# Reshaping a minibinder's interface with a uracil-DNA glycosylase-like domain

The surface this binder covers runs from a helix and a neighboring aromatic patch, across a largely hydrophobic strand, to a helix edged with charged residues. It belongs to a uracil-DNA glycosylase-like domain-containing protein from Alphaproteobacteria.

Target sequence: MTDRELKKYKEELEKECKKNVPNFCKYASSKNAKILALLQDPGNSGAEDTRTCTVWENNDDTSKNQLKYIKKYKLDKKKEEILFWNFYGSFDLQMKNMKEKENIFWLKQTEKLLDLCPNVKVIIIFGTDAWHGMYYFKLKKKIYIIPSPHPSRRGMLQRDADARLDNAWKSAAKLILD

Starting binder sequence: DEELFEIDEDIMERMKKLIKAMEDAETEEELEAAYEEYVDYKKNDAKFSEERFENAVANLKLYFDMMLDIIKERE

A model of the two together, with the target as the first chain:
Amino acid sequence: MTDRELKKYKEELEKECKKNVPNFCKYASSKNAKILALLQDPGNSGAEDTRTCTVWENNDDTSKNQLKYIKKYKLDKKKEEILFWNFYGSFDLQMKNMKEKENIFWLKQTEKLLDLCPNVKVIIIFGTDAWHGMYYFKLKKKIYIIPSPHPSRRGMLQRDADARLDNAWKSAAKLILD
Amino acid sequence: DEELFEIDEDIMERMKKLIKAMEDAETEEELEAAYEEYVDYKKNDAKFSEERFENAVANLKLYFDMMLDIIKERE
């Protein structure tokens, strides 16, 4: 059963950007989310037919790399505490065309999502280009922001990528324990 | 009262380089130098309120500790 506030957010975003937007997964919860796992864009992040932001039922390399550490730190025990989403939130974006105006739009959309999720304590930002957005977030509460290599096959080729991904999930897990 | 949604490309490029310097550090000394340069950049170049500066530094300290663990594990 899809969270009502998140469903409304997706529908409004589709109207504003005039493009299709991925679904939130069935475990997504605006009220219970403590970790926002924010990837760059929906490209190949999910199963090609699901069109849903998730790792739980996907079989691609990105999901496998994520699940390794999610399970290591037992975050798979309460799936509703992790909200998966993308900074560039719609399908069919040409990333080379993302300039200041487009980045401002997507930054505002992420801030709206965070307003719906009062219990988010940490954002993991996957990918180098997404990290710079931290400078411009207008956060109304204290939220930790952790960078990580993107968990795609290419992203995992970066220096120390596996250890950095491990540490990102480790730190997020510790931060939500109070 | 200026909107915080203006993105200065030079600032973004500098922030990317500062983060990469921390990620590329081989030694604790190199990591500390990169971290201190980033903190100094945030203090001097960002138009942050005091609260936002403190939050940014707390996030950067968390990342410094994460990278320090990686360096120590190699040794």

The binder has an N-terminal loop and three helices. It is 75 residues long, so every higher residue number belongs to the target. All structures and effects on binding here are computed judgments of a modelled interface, not measurements. Each mutant is built on and compared with the baseline, the best design so far.

## The N-terminal loop and the central contacts

The first substitution is L4Y, in the binder's N-terminal loop, where leucine only grazes target Y136 and K138. The prediction flags it as probably tighter than the starting design, and it becomes the baseline. Y4 lies against I104, L107, K108 and K138 and hydrogen-bonds to E111, while binder F5 gives up L107. Tyrosine likely suits this site because its ring covers nonpolar surface and its hydroxyl reaches a polar partner.

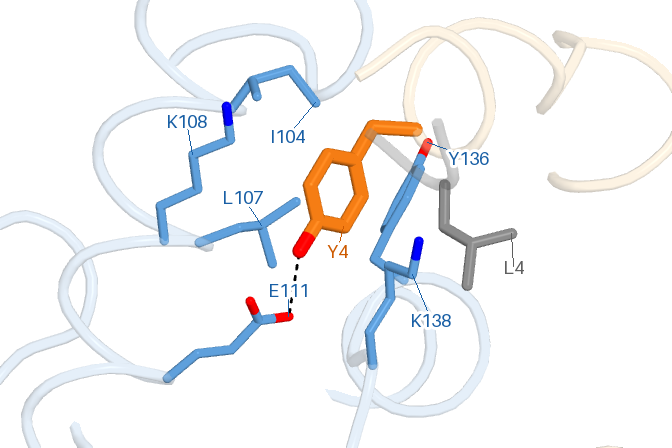
L4Y near I104, L107, K108, E111 and K138, with the old side chain gray, the new one orange and target residues blue. Each close-up shows one of several predicted models, with close polar atoms joined by dashes; the text counts only contacts that most of the models share.

Next come D8W, E23I and N59W. Binder D8 has no stable partner, E23 in helix 1 forms a salt bridge with R164, and N59 in helix 3 hydrogen-bonds to the backbone of I145. This variant is predicted to lose affinity and is set aside. W8 reaches Y136, W59 meets M134, Y135 and I145, and I23 still touches R164, but both polar links disappear. The added bulk apparently fails to repay them.

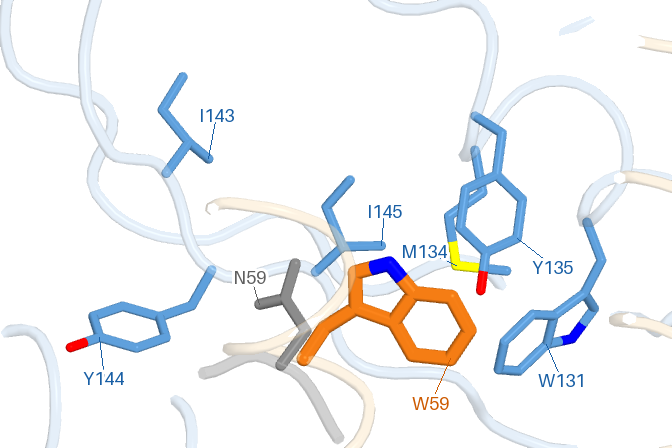
N59W beside target M134, Y135 and I145.

I7V, A25S and L62F alter a loop contact with Y136, a glancing contact with R159, and a helix 3 contact with Y144 and I146. Judged against the baseline, the modelled hold is looser. F62 extends to S171 and L175, but V7 leaves Y136, and binder M66 loses its backbone hydrogen bond to N167. The larger ring may nudge helix 3, though its effect is not isolated.

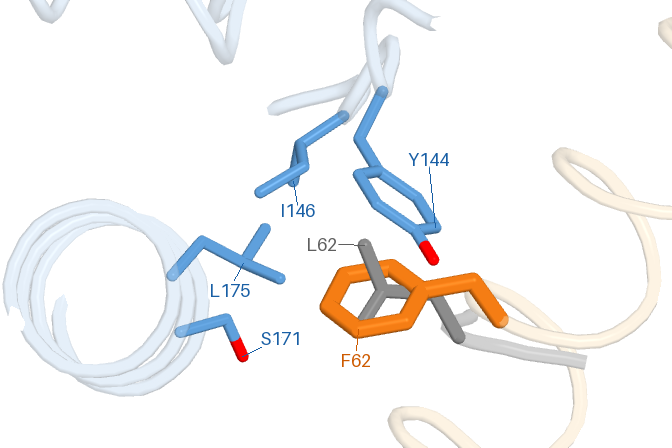
L62F among target Y144, I146, S171 and L175.

F48K and A56Y change binder residues with no steady partner, while the accompanying Y63F changes a helix 3 ring resting on P147. With these included, the binder is expected to underperform the baseline by a wide margin. F63 keeps P147, Y56 meets Y135, and K48 finds no partner. M66 again loses its bond to N167, but the contacts do not explain so large a drop.

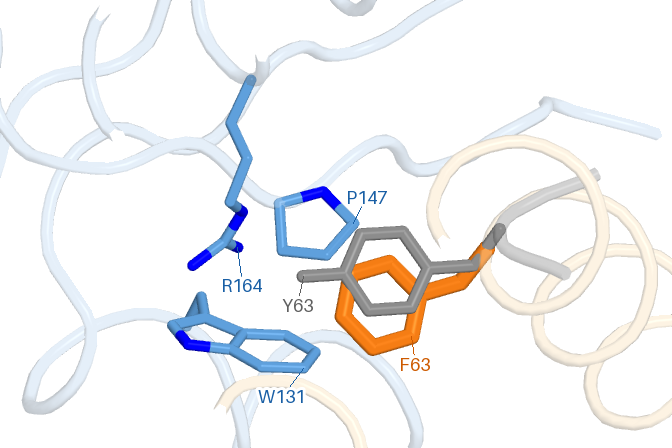
Y63F with target W131, P147 and R164.

## Helix 3 and the polar edges

M12Y, E26Y and M66H replace a helix 1 methionine on H132 and Y136, a loop glutamate paired with R159, and a helix 3 methionine nestled against I146, N167 and A168. Together they make predicted binding weaker. Y12 hydrogen-bonds to the D129 backbone and H66 to S171, but the salt bridge goes, as does their packing on Y136, I146 and A168. New hydrogen bonds may be poor compensation for lost nonpolar contact.

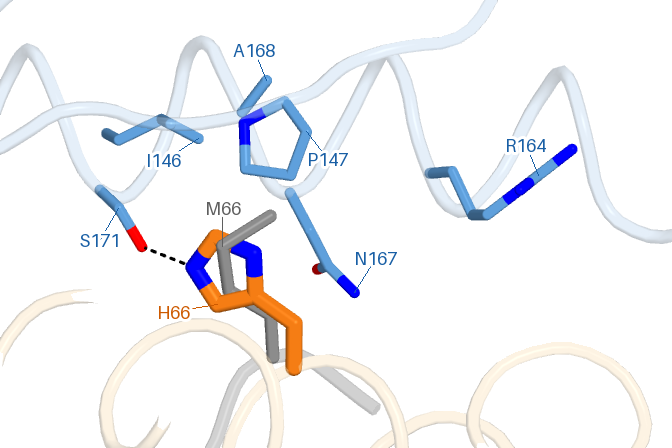
M66H facing target I146, N167, A168 and S171.

Another mutant combines E6F in the N-terminal loop with N55Q and R74K in helix 3. E6 and N55 have no lasting contacts, and R74 pairs with D160 close to the like-charged R159. The set is flagged as probably tighter in the model and is carried forward. F6 rests on Y136, Q55 reaches L139, and K74 keeps arginine's neighbors. Binder R52 also gains a hydrogen bond to the Y136 backbone. Recruiting idle positions while preserving a salt bridge plausibly explains the gain.

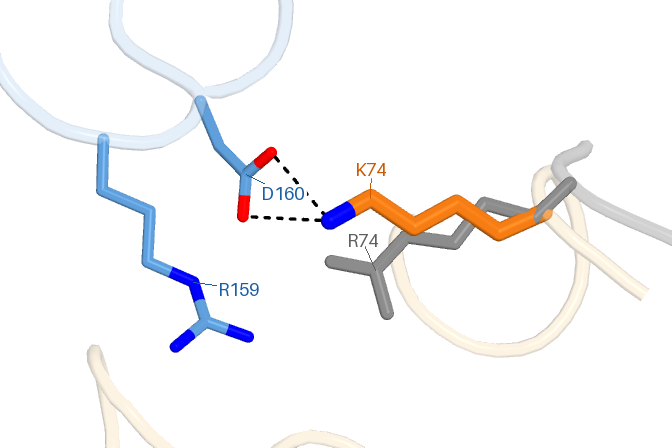
R74K next to target R159 and D160.

Y63L alone replaces the binder ring that sits on P147. The variant loses computed affinity. Leucine still touches P147, but elsewhere Y4 leaves I104, E23 stops packing against R164, and binder K16 loses its salt bridge to D129. Aromatic rings stack well on proline, and this one may help seat the whole binder.

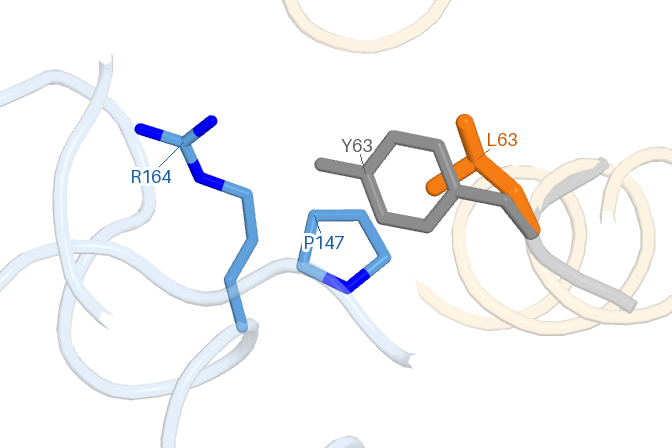
Y63L beside target P147 and R164.

E9P changes a helix 1 glutamate that pairs with target K99. Against the baseline, its predicted hold is neither firmer nor looser, so it is not kept. Proline makes no steady contact, suggesting that this salt bridge contributes little, as is common for exposed charge pairs.

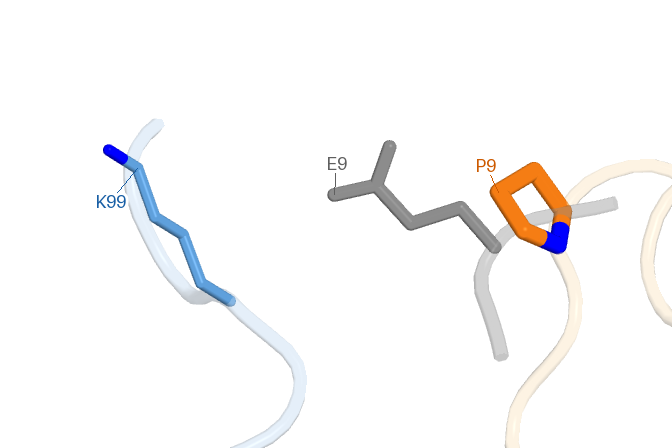
E9P near target K99.

## The loop and helix 1 beside the aromatic patch

I7H and I70H replace two isoleucines, one in the loop against E100, I104 and Y136, the other in helix 3 against D160, A163 and R164. As long as both are included, the binder is predicted to fall far short of the baseline. H7 retains only E100, adding a backbone hydrogen bond, and H70 merely brushes N167. The salt bridge from binder E26 to R159 also breaks. Polar rings probably cannot reproduce the hydrophobic fit at one or both sites.

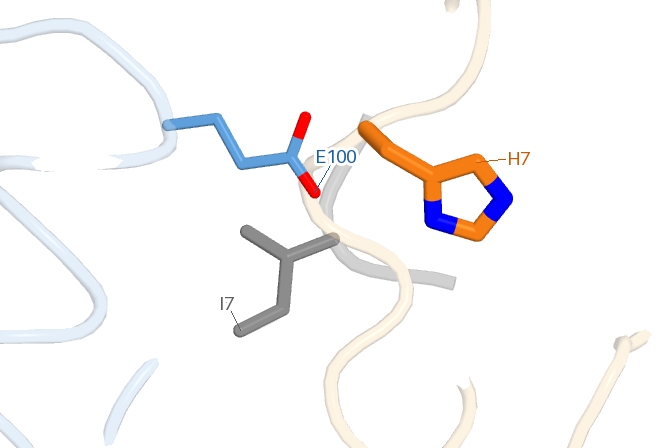
I7H near target E100, with the old binder laid onto the new pose.

I7G removes that same loop side chain, and M15V shortens a helix 1 residue touching Y136. The pair makes no appreciable difference to modelled binding, and the baseline stays. G7 skims N103, V15 meets H132, and binder F6 picks up F87 and N103. The loop seems able to compensate for losing I7, which casts some suspicion on I70H in the previous mutant.

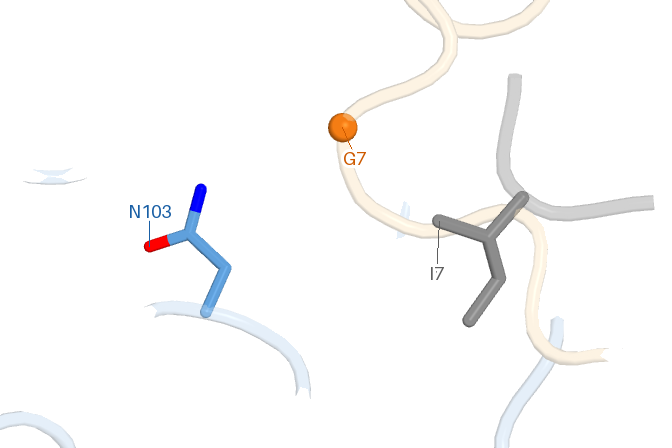
I7G near target N103, with the old binder overlaid on the new pose.

Y4W, K16L and M67K act on the tyrosine bonded to E111, the helix 1 lysine paired with D129, and a helix 3 methionine lying against R164. This variant suffers a large loss of predicted affinity. W4 abandons the tyrosine's contacts and only grazes Y136, L16 touches D129 and H132 without a charge pair, and K67 hardly reaches D160. Tryptophan may fit the tyrosine site poorly, and R164 may repel lysine.

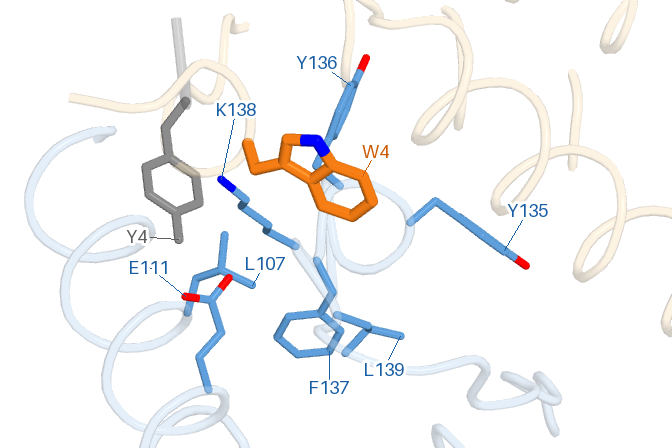
Y4W with target L107, E111, Y136 and K138.

F5N, M15L and I19M change a loop residue with no steady contact and two helix 1 residues, M15 on Y136 and I19 just brushing Y135. The variant is expected to keep about the same affinity and is not adopted. N5 and L15 have no stable partners, and M19 only skims Y135 and P147. These positions appear to bear little load in this baseline.

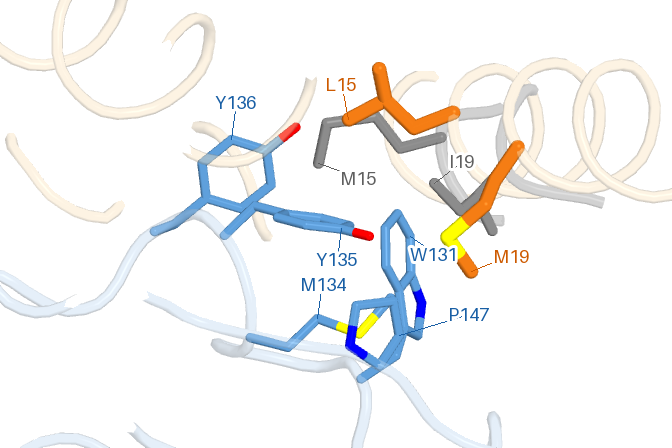
M15L and I19M near target W131, Y135, Y136 and P147.

## The target's strand and C-terminal helix

F5K, N59S and Y63F involve the idle loop position, the asparagine bonded to the I145 backbone, and the ring on P147. Judged against the baseline, the computed hold is about the same, so none is retained. K5 stays free, S59 preserves the hydrogen bond and touches Y135, and F63 remains on P147. The tyrosine hydroxyl thus looks dispensable, pointing toward F48K or A56Y in the earlier steep loss involving Y63F.

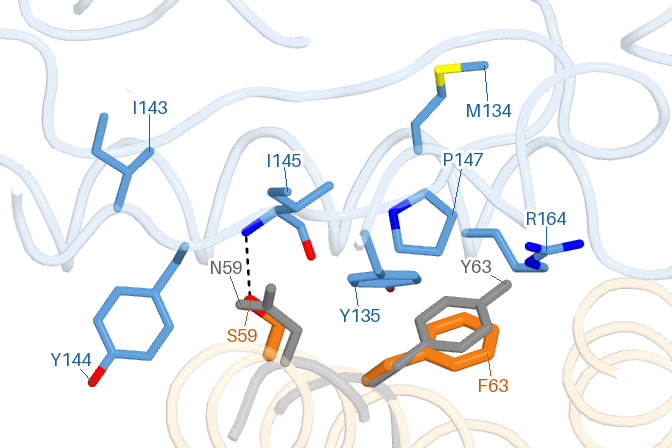
N59S and Y63F along target Y135, I145 and P147.

M66E puts a charge where binder methionine contacts I146, N167 and A168. With it in place, the binder is expected to underperform the baseline. Like histidine before it, glutamate keeps N167 and hydrogen-bonds to S171 but releases I146 and A168. This single substitution strengthens the inference that the site prefers a nonpolar side chain.

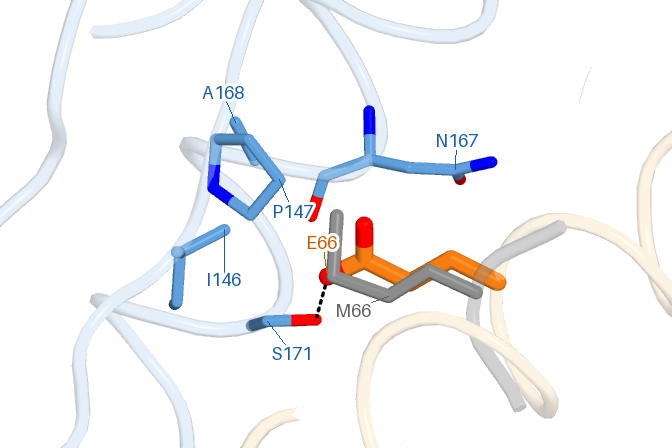
M66E facing target I146, N167, A168 and S171.

E23Q, Y38L and K74S replace the binder's salt-bridge partners for R164 and D160, along with a helix 2 tyrosine lightly touching Y135. They make predicted binding much weaker. Q23 only grazes T128 and R164, and neither L38 nor S74 holds a contact. Losing both charge pairs probably loosens this end of the interface, though Y38L could also disturb the binder's fold.

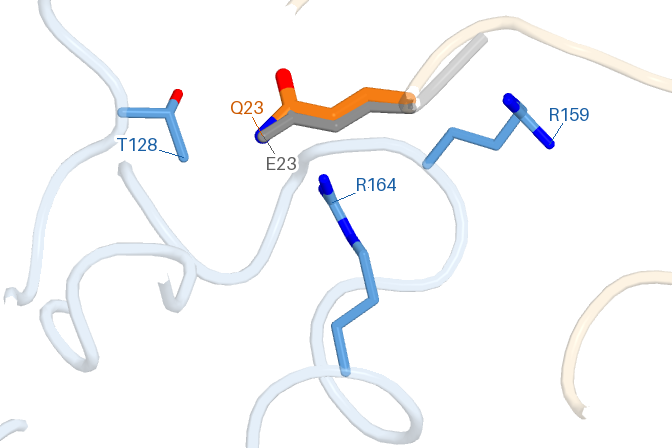
E23Q near target T128, R159 and R164.

## From the aromatic patch to the strand

A25I changes a loop alanine just within reach of R159. It comes with R52K in helix 3, where arginine lies against Y136 and hydrogen-bonds to the backbones of Y136 and F137. The prediction flags the pair as probably far looser than the baseline. Neither new residue keeps a steady contact. Lysine likely cannot match the reach and multiple hydrogen-bond donors of arginine, although I25 may share the blame.

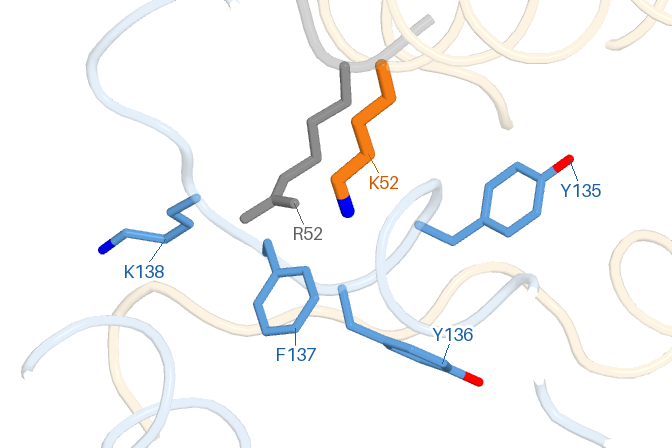
R52K beside target Y135, Y136, F137 and K138.

A58M and N59S are neighbors in helix 3, where alanine has no stable partner and asparagine bonds to the I145 backbone. The variant gains predicted affinity and becomes the baseline. M58 stretches across K142 and Y144 while S59 keeps the hydrogen bond, and binder I19 now meets H132. Since N59S appeared earlier in a neutral mutant, the methionine's added packing is the likelier cause, though it is not tested alone.

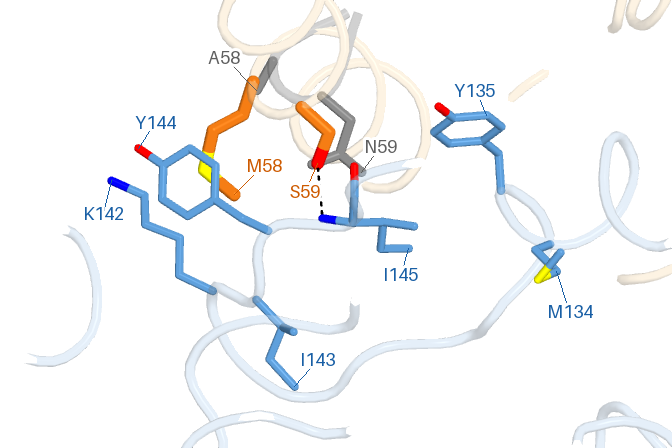
A58M and N59S along target K142, I143, Y144 and I145.

I19H, K42L and E51K change one residue in each binder helix: I19 rests on H132, K42 brushes Y135, and E51 brushes L139. Judged against the baseline, the modelled hold is firmer, and all three are kept. The binder shifts, bringing H19, M12 and M15 onto W131, while F6 and M15 leave Y136. L42 still only grazes Y135, and K51 has no steady partner. Closer packing around the target tryptophan may explain the gain, but no single substitution can claim it.

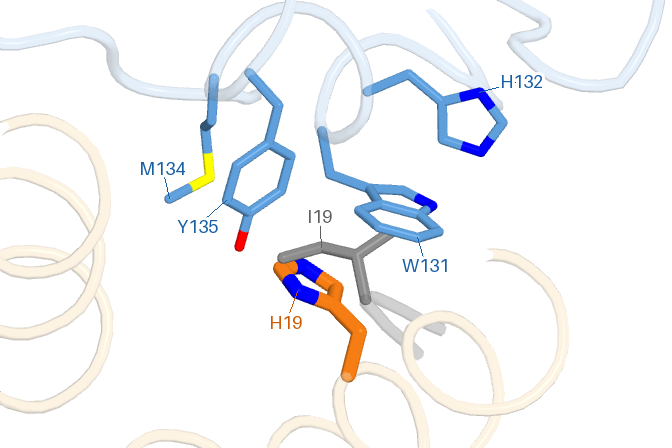
I19H beside target W131, H132, M134 and Y135.

## The whole interface

The best design carries L4Y, E6F, I19H, K42L, E51K, N55Q, A58M, N59S and R74K. It is predicted to bind far better than the starting design, with a confidently modelled interface.

Final binder sequence: DEEYFFIDEDIMERMKKLHKAMEDAETEEELEAAYEEYVDYLKNDAKFSEKRFEQAVMSLKLYFDMMLDIIKEKE

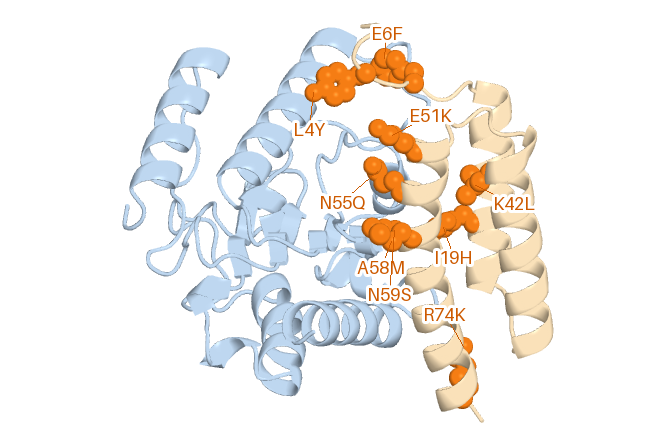
The final complex, with the target pale blue, the binder pale orange and side chains that differ from the start as orange spheres.

The predictions favor tyrosine at binder position 4, covering the target helix around L107 and bonding to E111. On helix 3, they favor an aromatic ring at 63 over P147 and nonpolar methionine at 66 against I146 and A168. These preferences have the support of single substitutions.

Evidence from combined substitutions is less direct. It favors arginine at 52 and a small hydrogen-bonding residue at 59 to engage the target backbone, with longer side chains at 55 and 58 reaching L139 and Y144. It also favors helix 1 packed around W131, isoleucine at 70, an acid at 23 for R164, and a base at 74 for D160. Positions 5, 9 and 15 look tolerant.

The changes to avoid, by these predictions, are polar replacements at the hydrophobic contacts of 66 and 70, loss of the ring at 63, and extra bulk that costs an established hydrogen bond, as at 4 and 59.